# Design review: a nanobody against a Sphingomonadaceae GIN domain protein

The starting design is a 124-residue nanobody that lies across the strands and adjoining loops of its target, a putative auto-transporter adhesin head GIN domain-containing protein from Sphingomonadaceae. Every structure and binding outcome here comes from computation, with nothing measured.

Target sequence: MRSLLIALSALPLIACNGDATVGSKSGTVIEAQGSGNARTYSARDFARIELRGADDIEVSTGGDFSVRAEGDAEILDKLEIRIDGDRLIVGRKDRSGWNWGSDDDGDVRILVSMPAIRSGTLAGSGDLTINRTQGDFDGELAGSGDMTVGILQGGRGAFSLAGSGTIAASGQIDRIDLSIAGSGNFDAPGLNAGAADINIAGSGDVRALVNGDASVSILGSGDVDLGANARCKVSKMGSGEVRCGNVS

Starting nanobody: EVQLVESGGGLVQPGGSLRLSCAASGFVSNIRMMGWFRQAPGQEREFVALILKLSGNTDYSDSAKGRFTISRDNAKNTVYLQMNSLKPEDTGVYFCAAFLSRKYYDLGGPPYYWGQGTQVTVSS

Co-folded model of the target and the binder:
Amino acid sequence: MRSLLIALSALPLIACNGDATVGSKSGTVIEAQGSGNARTYSARDFARIELRGADDIEVSTGGDFSVRAEGDAEILDKLEIRIDGDRLIVGRKDRSGWNWGSDDDGDVRILVSMPAIRSGTLAGSGDLTINRTQGDFDGELAGSGDMTVGILQGGRGAFSLAGSGTIAASGQIDRIDLSIAGSGNFDAPGLNAGAADINIAGSGDVRALVNGDASVSILGSGDVDLGANARCKVSKMGSGEVRCGNVS
Amino acid sequence: EVQLVESGGGLVQPGGSLRLSCAASGFVSNIRMMGWFRQAPGQEREFVALILKLSGNTDYSDSAKGRFTISRDNAKNTVYLQMNSLKPEDTGVYFCAAFLSRKYYDLGGPPYYWGQGTQVTVSS
């Protein structure tokens, strides 16, 4: 006559993969070294860069691994750099919630050297600059920041833009795969690609040079200009304009 | 807006040297990197060298590596391309480029600017 309650709730501490999606901080924190207006971080073996917040990253490819930060000492003490697998994640301590992008942001610059980069992710209002890529590259921008890739070189460029920020690039690649949700821009008038697949939901604009077949889908008012050599298949609903050499 | 003015091109013999200059003026504080591109007749414009604003780190195309050196004078807002061991295949118009961030100065301009170009001719 005694119902024994099984302590199935004895596992909340060990609820082993507790959902870390909200305000999650994954990976291993890399300790800062140095004082004053500079810090160094012993991080290596990464191929992906993620910038969270309003700070700035400058990436130099083609060399050895190096990670340095420069700026006001008070702001540098708030900086948090983590490695998660092959991903270098740059953010601020206690970044959960809405306290990033304060008025004293923008004085911290992170200088990264790495042999090659596979992806850049920007979540926030910061500035992510990359000198050159080789082969396939993934660019993700969520927010109002700026991502600039000097030279895309070979392979597939895959880009996702959510919000109002800008991705700019130049160079020569085999194809562009691009999705825009919102009013952000893909602004690459010096980028040559052999093919493209472009999807826009919103008012975002696209400029690039495509020397081959392109598929363009627009839901909204976004404009697409792929130059005089592009052969475009267009599906649009709304007032957006598509400029190509051939449109069908 | 940014204006870029190149100089230093000319005619040289194979194995010779040239030094190109590119002076930037206008809203130069938004520049995040500068570099050199070249275009031979009938060819597309190709990357030669880049220099990053913050680190000063440099990057070179395979054809330039070991022969060309990009450098800068921040007081003059000027970048240079020292070209050594020139070959006939280096012949072309050399363009300076500046890549801008819009983060702090969104004036509606293009994401990058080109100079007018300077001719380099390498012939025996």
């Amino acid at each position: 006559m005694r119902s024994l309650l099984i302590a199935l709730s004895a596992l909340p501490l060990i609820a082993c993969n507790g959902d870390a999606t909200v305000g999650s901080k994954s990976g291993t924190v890399i300790e800062a070294q140095g004082s004053g207006n500079a810090r160094t971080y012993s991080a290596r073996d990464f191929a992906r860069i993620e910038l969270r917040g309003a700070d700035d990253i400058e990436v130099s490819t083609g060399g050895d691994f190096s990670v340095r930060a420069e700026g006001d000492a008070e702001i540098l003490d708030k900086l948090e750099i983590r490695i998660d697998g092959d991903r270098l994640i740059v953010g601020r301590k206690d970044r959960s919630g809405w306290n990033w992008g304060s008025d004293d942001d923008g004085d911290v610059r992170i200088l990264v050297s790495m042999p090659a980069i596979r992806s850049g992710t920007l979540a926030g209002s910061g500035d992510l600059t990359i000198n050159r890529t080789q082969g396939d590259f993934d660019g993700e921008l969520a927010g109002s920041g700026d991502m600039t890739v000097g030279i895309l070189q070979g392979g597939r460029g895959a880009f996702s833009l959510a919000g109002s920020g800008t991705i700019a690039a130049s160079g020569q690649i085999d194809r562009i795969d691009l999705s825009i949700a919102g009013s952000g821009n893909f602004d690459a008038p010096g980028l040559n690609a052999g093919a493209a697949d472009i999807n826009i939901a919103g008012s975002g604009d696209v400029r690039a040079l495509v020397n081959g077949d392109a598929s363009v889908s627009i839901l909204g008012s976004g404009d697409v200009d792929l130059g005089a050599n592009a052969r475009c298949k267009v599906s649009k609903m709304g007032s957006g304009e598509v400029r190509c050499g051939n449109v069908s | 807006e940014v204006q870029l003015v190149e100089s230093g091109g000319g005619l040289v013999q194979p194995g010779g040297s040239l030094r190109l200059s590119c002076a930037a003026s206008g809203f130069v504080s938004n520049i995040r990197m500068m570099g050199w591109f070249r275009q031979a007749p009938g060819q597309e414009r190709e990357f030669v060298a880049l220099i990053l604003k913050l680190s000063g780190n440099t990057d070179y195309s395979d054809s330039a590596k070991g022969r060309f050196t990009i450098s800068r004078d921040n007081a003059k807002n000027t970048v240079y391309l020292q070209m050594n061991s020139l070959k006939p295949e280096d012949t072309g118009v050399y363009f300076c480029a500046a890549f801008l961030s819009r983060k702090y100065y969104d004036l509606g301009g293009p994401p990058y600017y080109w100079g007018q170009g300077t001719q380099v001719t390498v012939s025996s």

Numbering runs sequentially along each chain, without an antibody scheme. Residues belong to the nanobody unless marked as the target's.

CDR2 sits against target Glu58, Ser60, Asn131 and Arg132. Arg32 in CDR1 and Lys103 in CDR3 form salt bridges with target Asp127 and Asp56, respectively. Met33 and Phe99 meet over target Gly150, while Pro111 and Tyr112 reach target Pro189. From the framework, Phe37 and Phe47 rest on target Ile151.

## 1. Positions 33, 54 and 99

Isoleucine in place of both Met33 and Leu54, with leucine in place of Phe99, gives a large predicted loss. The variant has no reliable placement on the target. Two of the substitutions reshape the packing over target Gly150, and the third alters a side chain lying against target Glu58, Arg109 and Leu111. This comparison cannot separate their effects.

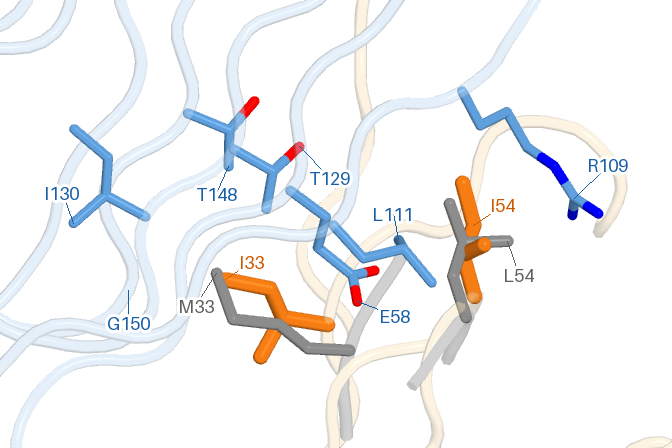
Isoleucine in place of Met33 and Leu54 near target Gly150 and Glu58, with old side chains gray, new ones orange and target residues blue. The close-ups each come from a single predicted structure, whose polar contacts are dashed; the text goes by what most predictions agree on, which may be fewer bonds.

## 2. Positions 52 and 111

With lysine in place of Leu52 and isoleucine in place of Pro111, predicted binding is much weaker. No dependable complex emerges. In CDR2, Leu52 covers target Glu58, Ser60 and Asn131, and partly burying a charge there may be costly despite the nearby acid. Isoleucine could also crowd the proline's site beside target Pro189.

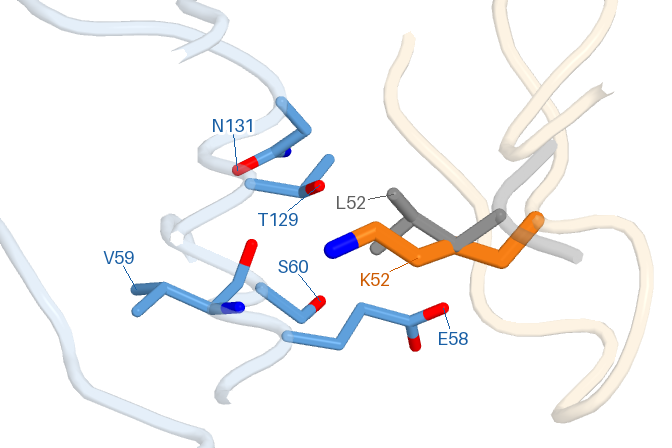
Lysine in place of Leu52, overlaid on the earlier pose beside target Glu58, Ser60 and Asn131.

## 3. Positions 54, 100 and 111

Isoleucine in place of both Leu54 and Leu100, with alanine in place of Pro111, is favored by the calculation. Ile54 keeps the leucine's contacts, and position 100 remains marginal to the interface. Ala111 trades the proline's packing for a backbone hydrogen bond to target Asp187. Alanine has the backbone NH that proline lacks, which offers a plausible explanation, although its effect is not isolated. All three substitutions carry forward.

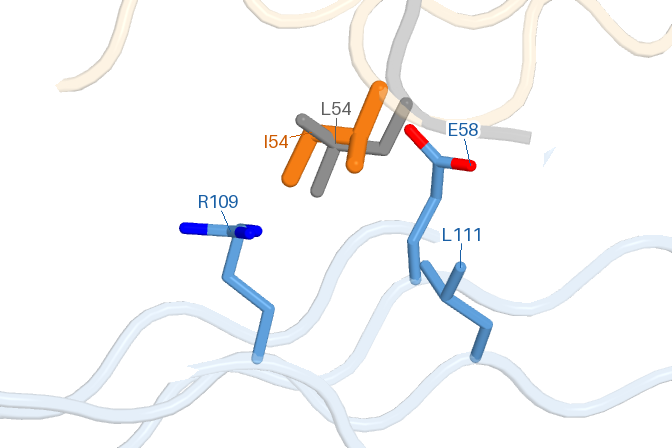
Isoleucine in place of Leu54, with target Glu58, Arg109 and Leu111.

## 4. Positions 55, 57 and 101

Histidine in place of both Ser55 and Asn57, with lysine in place of Ser101, is strongly disfavored by the calculation relative to the best design so far. The binding arrangement becomes uncertain. Before substitution, Ser55 hydrogen-bonds to target Glu58, Asn57 rests on target Ser60, and Ser101 bonds to target Asp127 and Asp146. Larger side chains may not fit these close polar contacts.

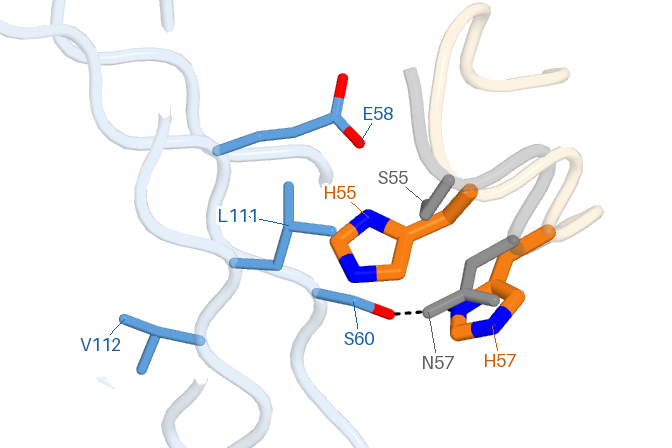
Histidine in place of Ser55 and Asn57, near target Glu58 and Ser60.

## 5. Positions 59 and 102

Arginine in place of Asp59 and leucine in place of Arg102 produce a large predicted loss. The model cannot place this variant with confidence. Asp59 pairs with target Arg132, so reversing its charge probably turns attraction into repulsion. Arg102 bonds to target Asp146 through its backbone, which leucine could in principle also do.

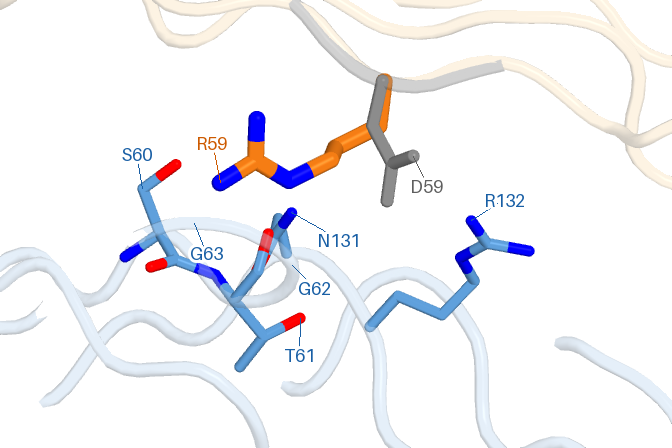
Arginine in place of Asp59, superimposed on the earlier pose near target Asn131 and Arg132.

## 6. Positions 99 and 104

Tyrosine in place of Phe99 and tryptophan in place of Tyr104 leave predicted binding about the same. Tyr99 still covers target Thr148 and Gly150 and adds a hydrogen bond to that glycine's backbone, but loses target Ala168 and Ala169. Trp104 leans on target Asp107 where tyrosine makes a hydrogen bond. These CDR3 exchanges may balance, and neither is kept.

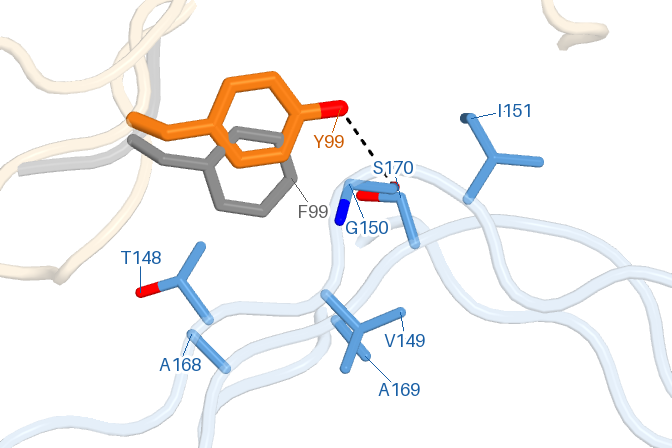
Tyrosine in place of Phe99, with target Thr148, Gly150, Ala168 and Ala169.

## 7. Positions 33 and 99

The variant with phenylalanine in place of Met33 and leucine in place of Phe99 is predicted to bind far more weakly. It yields no trustworthy pose. Both original residues lie over target Gly150, and moving the aromatic ring from CDR3 to CDR1 apparently fails to reproduce their fit.

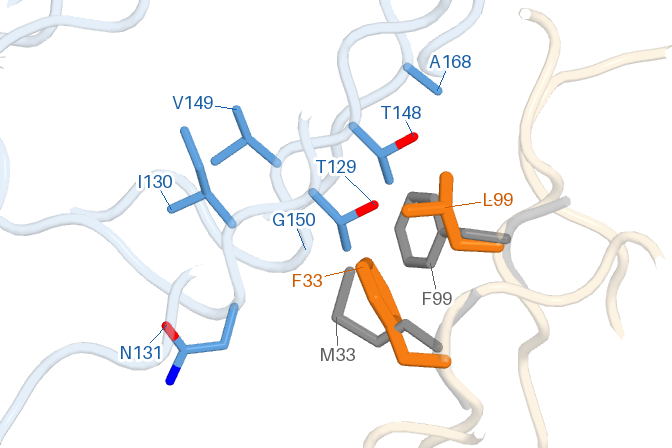
Phenylalanine in place of Met33 and leucine in place of Phe99, laid onto the earlier pose by target Thr129, Thr148 and Gly150.

## 8. Positions 33, 101 and 102

Isoleucine in place of Met33, with tyrosine in place of both Ser101 and Arg102, brings a large predicted loss. The new contacts cannot be read reliably. Two bulky rings and one less positive charge may suit the acidic patch at target Asp127 and Asp146 poorly, though no single substitution can be blamed.

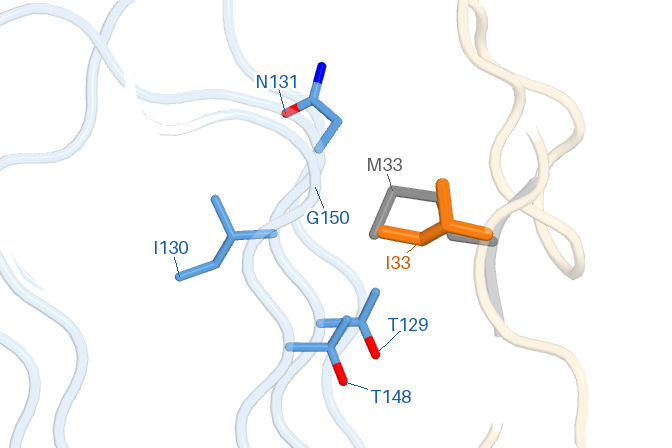
Isoleucine in place of Met33, near target Thr129, Thr148 and Gly150.

## 9. Position 59

Asparagine in place of Asp59 makes predicted binding much weaker. The amide hydrogen-bonds to target Arg132 and the backbone of target Thr61, but the salt bridge and the bond to target Asn131 disappear. Extra packing by Leu50 and Ala111 does not compensate. Because the two side chains are nearly the same size, the negative charge probably matters.

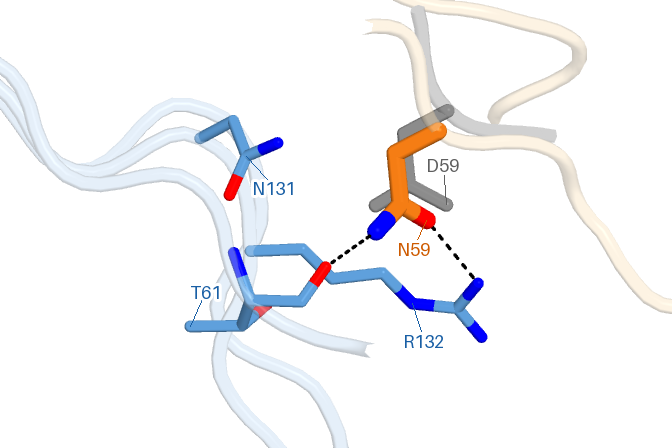
Asparagine in place of Asp59, with target Thr61, Asn131 and Arg132.

## 10. Position 112

Arginine in place of Tyr112 is disfavored by the calculation. The hydrogen bond to target Ser170 survives, but packing against target Pro189 is lost, and Phe37 and Phe99 also give up some contact. An aromatic face probably suits the proline ring better than a flexible, charged chain does.

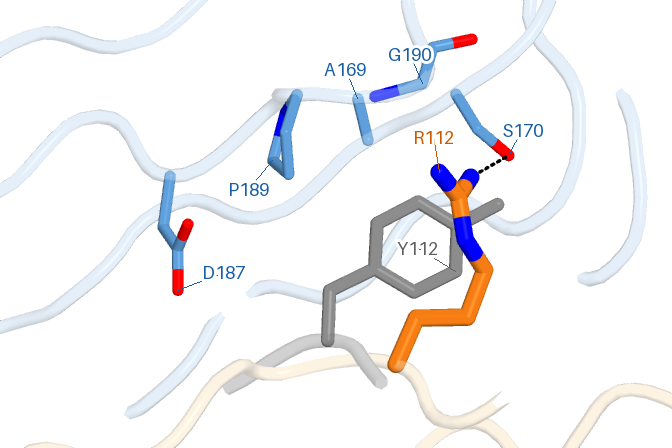
Arginine in place of Tyr112, beside target Ser170 and Pro189.

## 11. Positions 57 and 104

With leucine in place of Asn57 and phenylalanine in place of Tyr104, the predicted loss is large. Leu57 only grazes target Ser60. Phe104 lacks tyrosine's hydroxyl, loses the hydrogen bond to target Asp107 and finds no lasting contact. Either or both of these sites may prefer a side chain with a polar group.

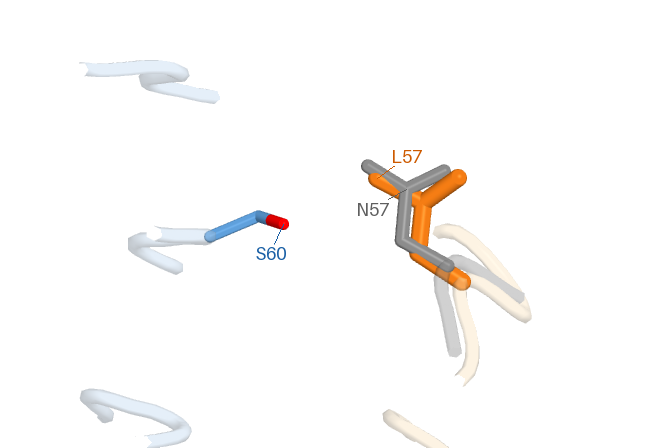
Leucine in place of Asn57, next to target Ser60.

## 12. Positions 55, 99 and 104

Asparagine in place of Ser55, glutamine in place of Phe99 and serine in place of Tyr104 greatly weaken predicted binding. The calculation finds no convincing bound arrangement. The substitutions put several contacts at risk together: hydrogen bonds to target Glu58 and Asp107, and the aromatic cover over target Gly150.

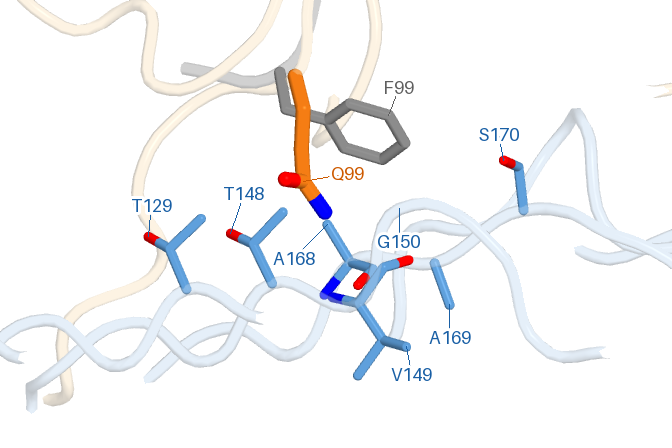
Glutamine in place of Phe99, overlaid on the earlier pose near target Thr148, Gly150 and Ala168.

## 13. Position 99

Asparagine in place of Phe99 gives a predicted loss. It hydrogen-bonds to target Thr148 but no longer reaches target Gly150, Ala168 or Ala169. Ser101 and Lys103 also lose their bonds to target Asp146. A broad ring seems to cover these small target residues better and may help position the rest of CDR3.

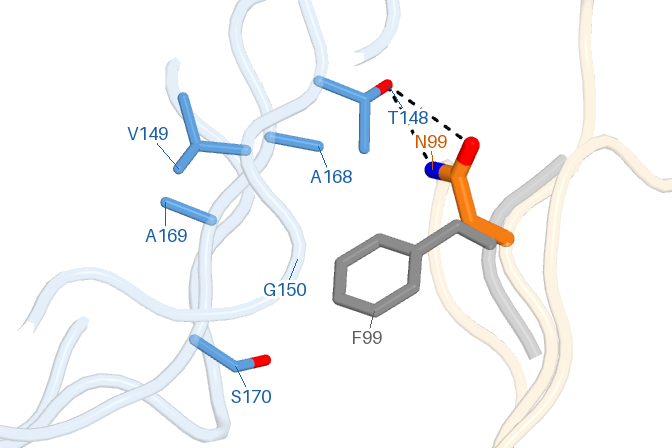
Asparagine in place of Phe99, with target Thr148, Gly150, Ala168 and Ala169.

## 14. Positions 33 and 53

With isoleucine in place of Met33 and methionine in place of Lys53, the nanobody is predicted to bind more tightly. Position 33 shifts from target Gly150 to target Thr129 and Thr148, whose methyl groups may suit a branched hydrophobic neighbor. Position 53 only brushes target Glu58 before and after. Hydrogen bonds from Lys103 to target Asp146 and from Tyr112 to target Ser170 are lost. Both substitutions carry forward, their separate contributions unknown.

Ile33 and Ile54 now each appear in a favored variant, which makes Leu99 the likeliest problem in variant 1.

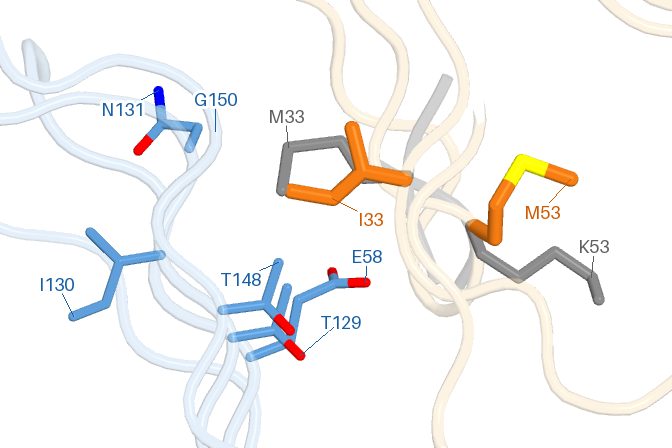
Isoleucine in place of Met33 and methionine in place of Lys53, with target Thr129, Thr148 and Glu58.

## 15. Positions 32 and 112

Tyrosine in place of Arg32 and histidine in place of Tyr112 are strongly disfavored by the calculation. Tyr32 hydrogen-bonds to target Asp127 but cannot replace the salt bridges to target Asp56 and Asp127. His112 stays against target Pro189 and adds a backbone bond to target Asp187, while Ile54 loses some packing. Removing the charge beside the acids is a likely, though unproven, cause.

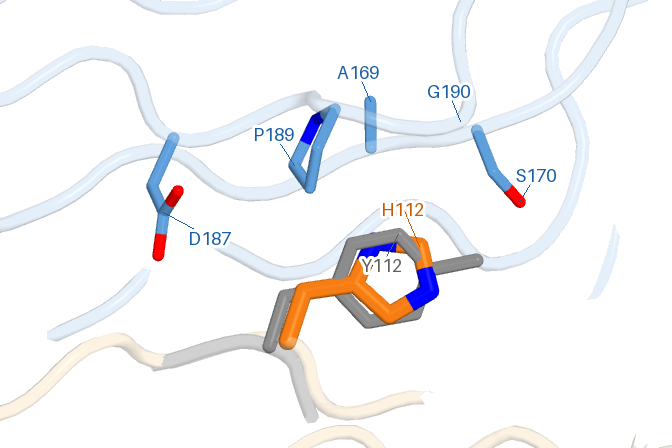
Histidine in place of Tyr112, near target Ser170, Asp187 and Pro189.

## 16. Positions 59 and 101

Glutamate in place of Asp59 and histidine in place of Ser101 leave predicted binding far weaker. Glu59 preserves the salt bridge to target Arg132 but loses the bond to target Asn131. His101 bonds to target Asp146 but no longer to target Asp127. Several CDR2 contacts also shift, suggesting that the longer side chains disturb a close fit.

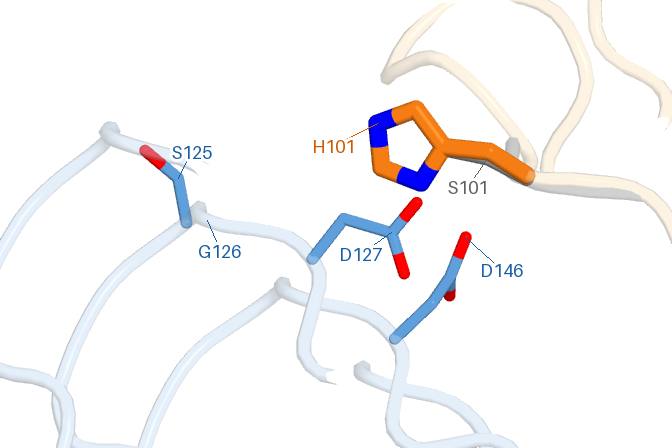
Histidine in place of Ser101, beside target Asp127 and Asp146.

## 17. Position 112

Phenylalanine in place of Tyr112 yields a predicted gain over the best design so far. The ring stays on target Pro189 and leaves target Ser170, while framework Trp114 gains contact with target Gly190. Tyr112 already lacks its hydrogen bond after variant 14, so removing the hydroxyl may cost little and let this edge settle closer. The substitution is kept.

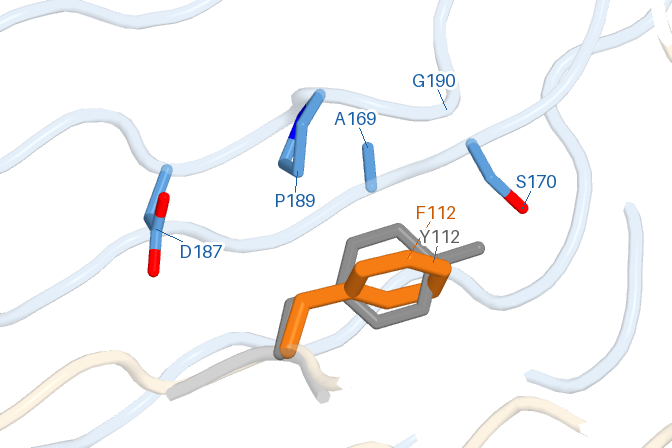
Phenylalanine in place of Tyr112, with target Ser170, Pro189 and Gly190.

## The resulting design

Variant 17 is the overall best, with predicted binding far stronger than at the start. It carries Ile33, Met53, Ile54, Ile100, Ala111 and Phe112.

Final nanobody: EVQLVESGGGLVQPGGSLRLSCAASGFVSNIRIMGWFRQAPGQEREFVALILMISGNTDYSDSAKGRFTISRDNAKNTVYLQMNSLKPEDTGVYFCAAFISRKYYDLGGPAFYWGQGTQVTVSS

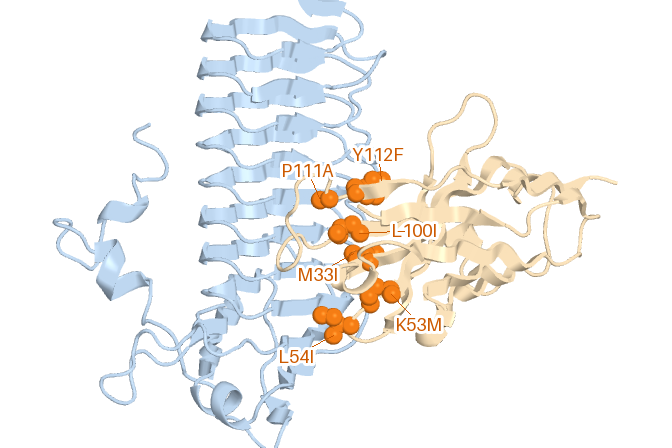
The final complex, with the target pale blue, the nanobody pale orange and side chains that differ from the start as orange spheres.

## What this target wants from a binder

The predictions favor hydrophobic packing flanked by closely matched polar contacts. The packing calls for an aromatic ring at 99 over target Thr148 and Gly150, and phenylalanine at 112 on target Pro189, with Phe37 and Phe47 covering target Ile151. Isoleucine at 33 and alanine at 111 also fit, although each is favored only alongside other substitutions.

Among the polar contacts, the clearest preference is aspartate at 59, facing target Asn131 and Arg132. The favored models also keep Arg32, Lys103 and a small Ser101 at the acidic patch around target Asp127, Ser55 on target Glu58, and Tyr104 on target Asp107.

The calculations argue against neutralizing Asp59, shrinking Phe99 to asparagine or placing arginine at 112. Less directly, the combined substitutions warn against leucine at 99, lysine at 52, loss of charge at 32, and bulky side chains at 55, 57 and 101.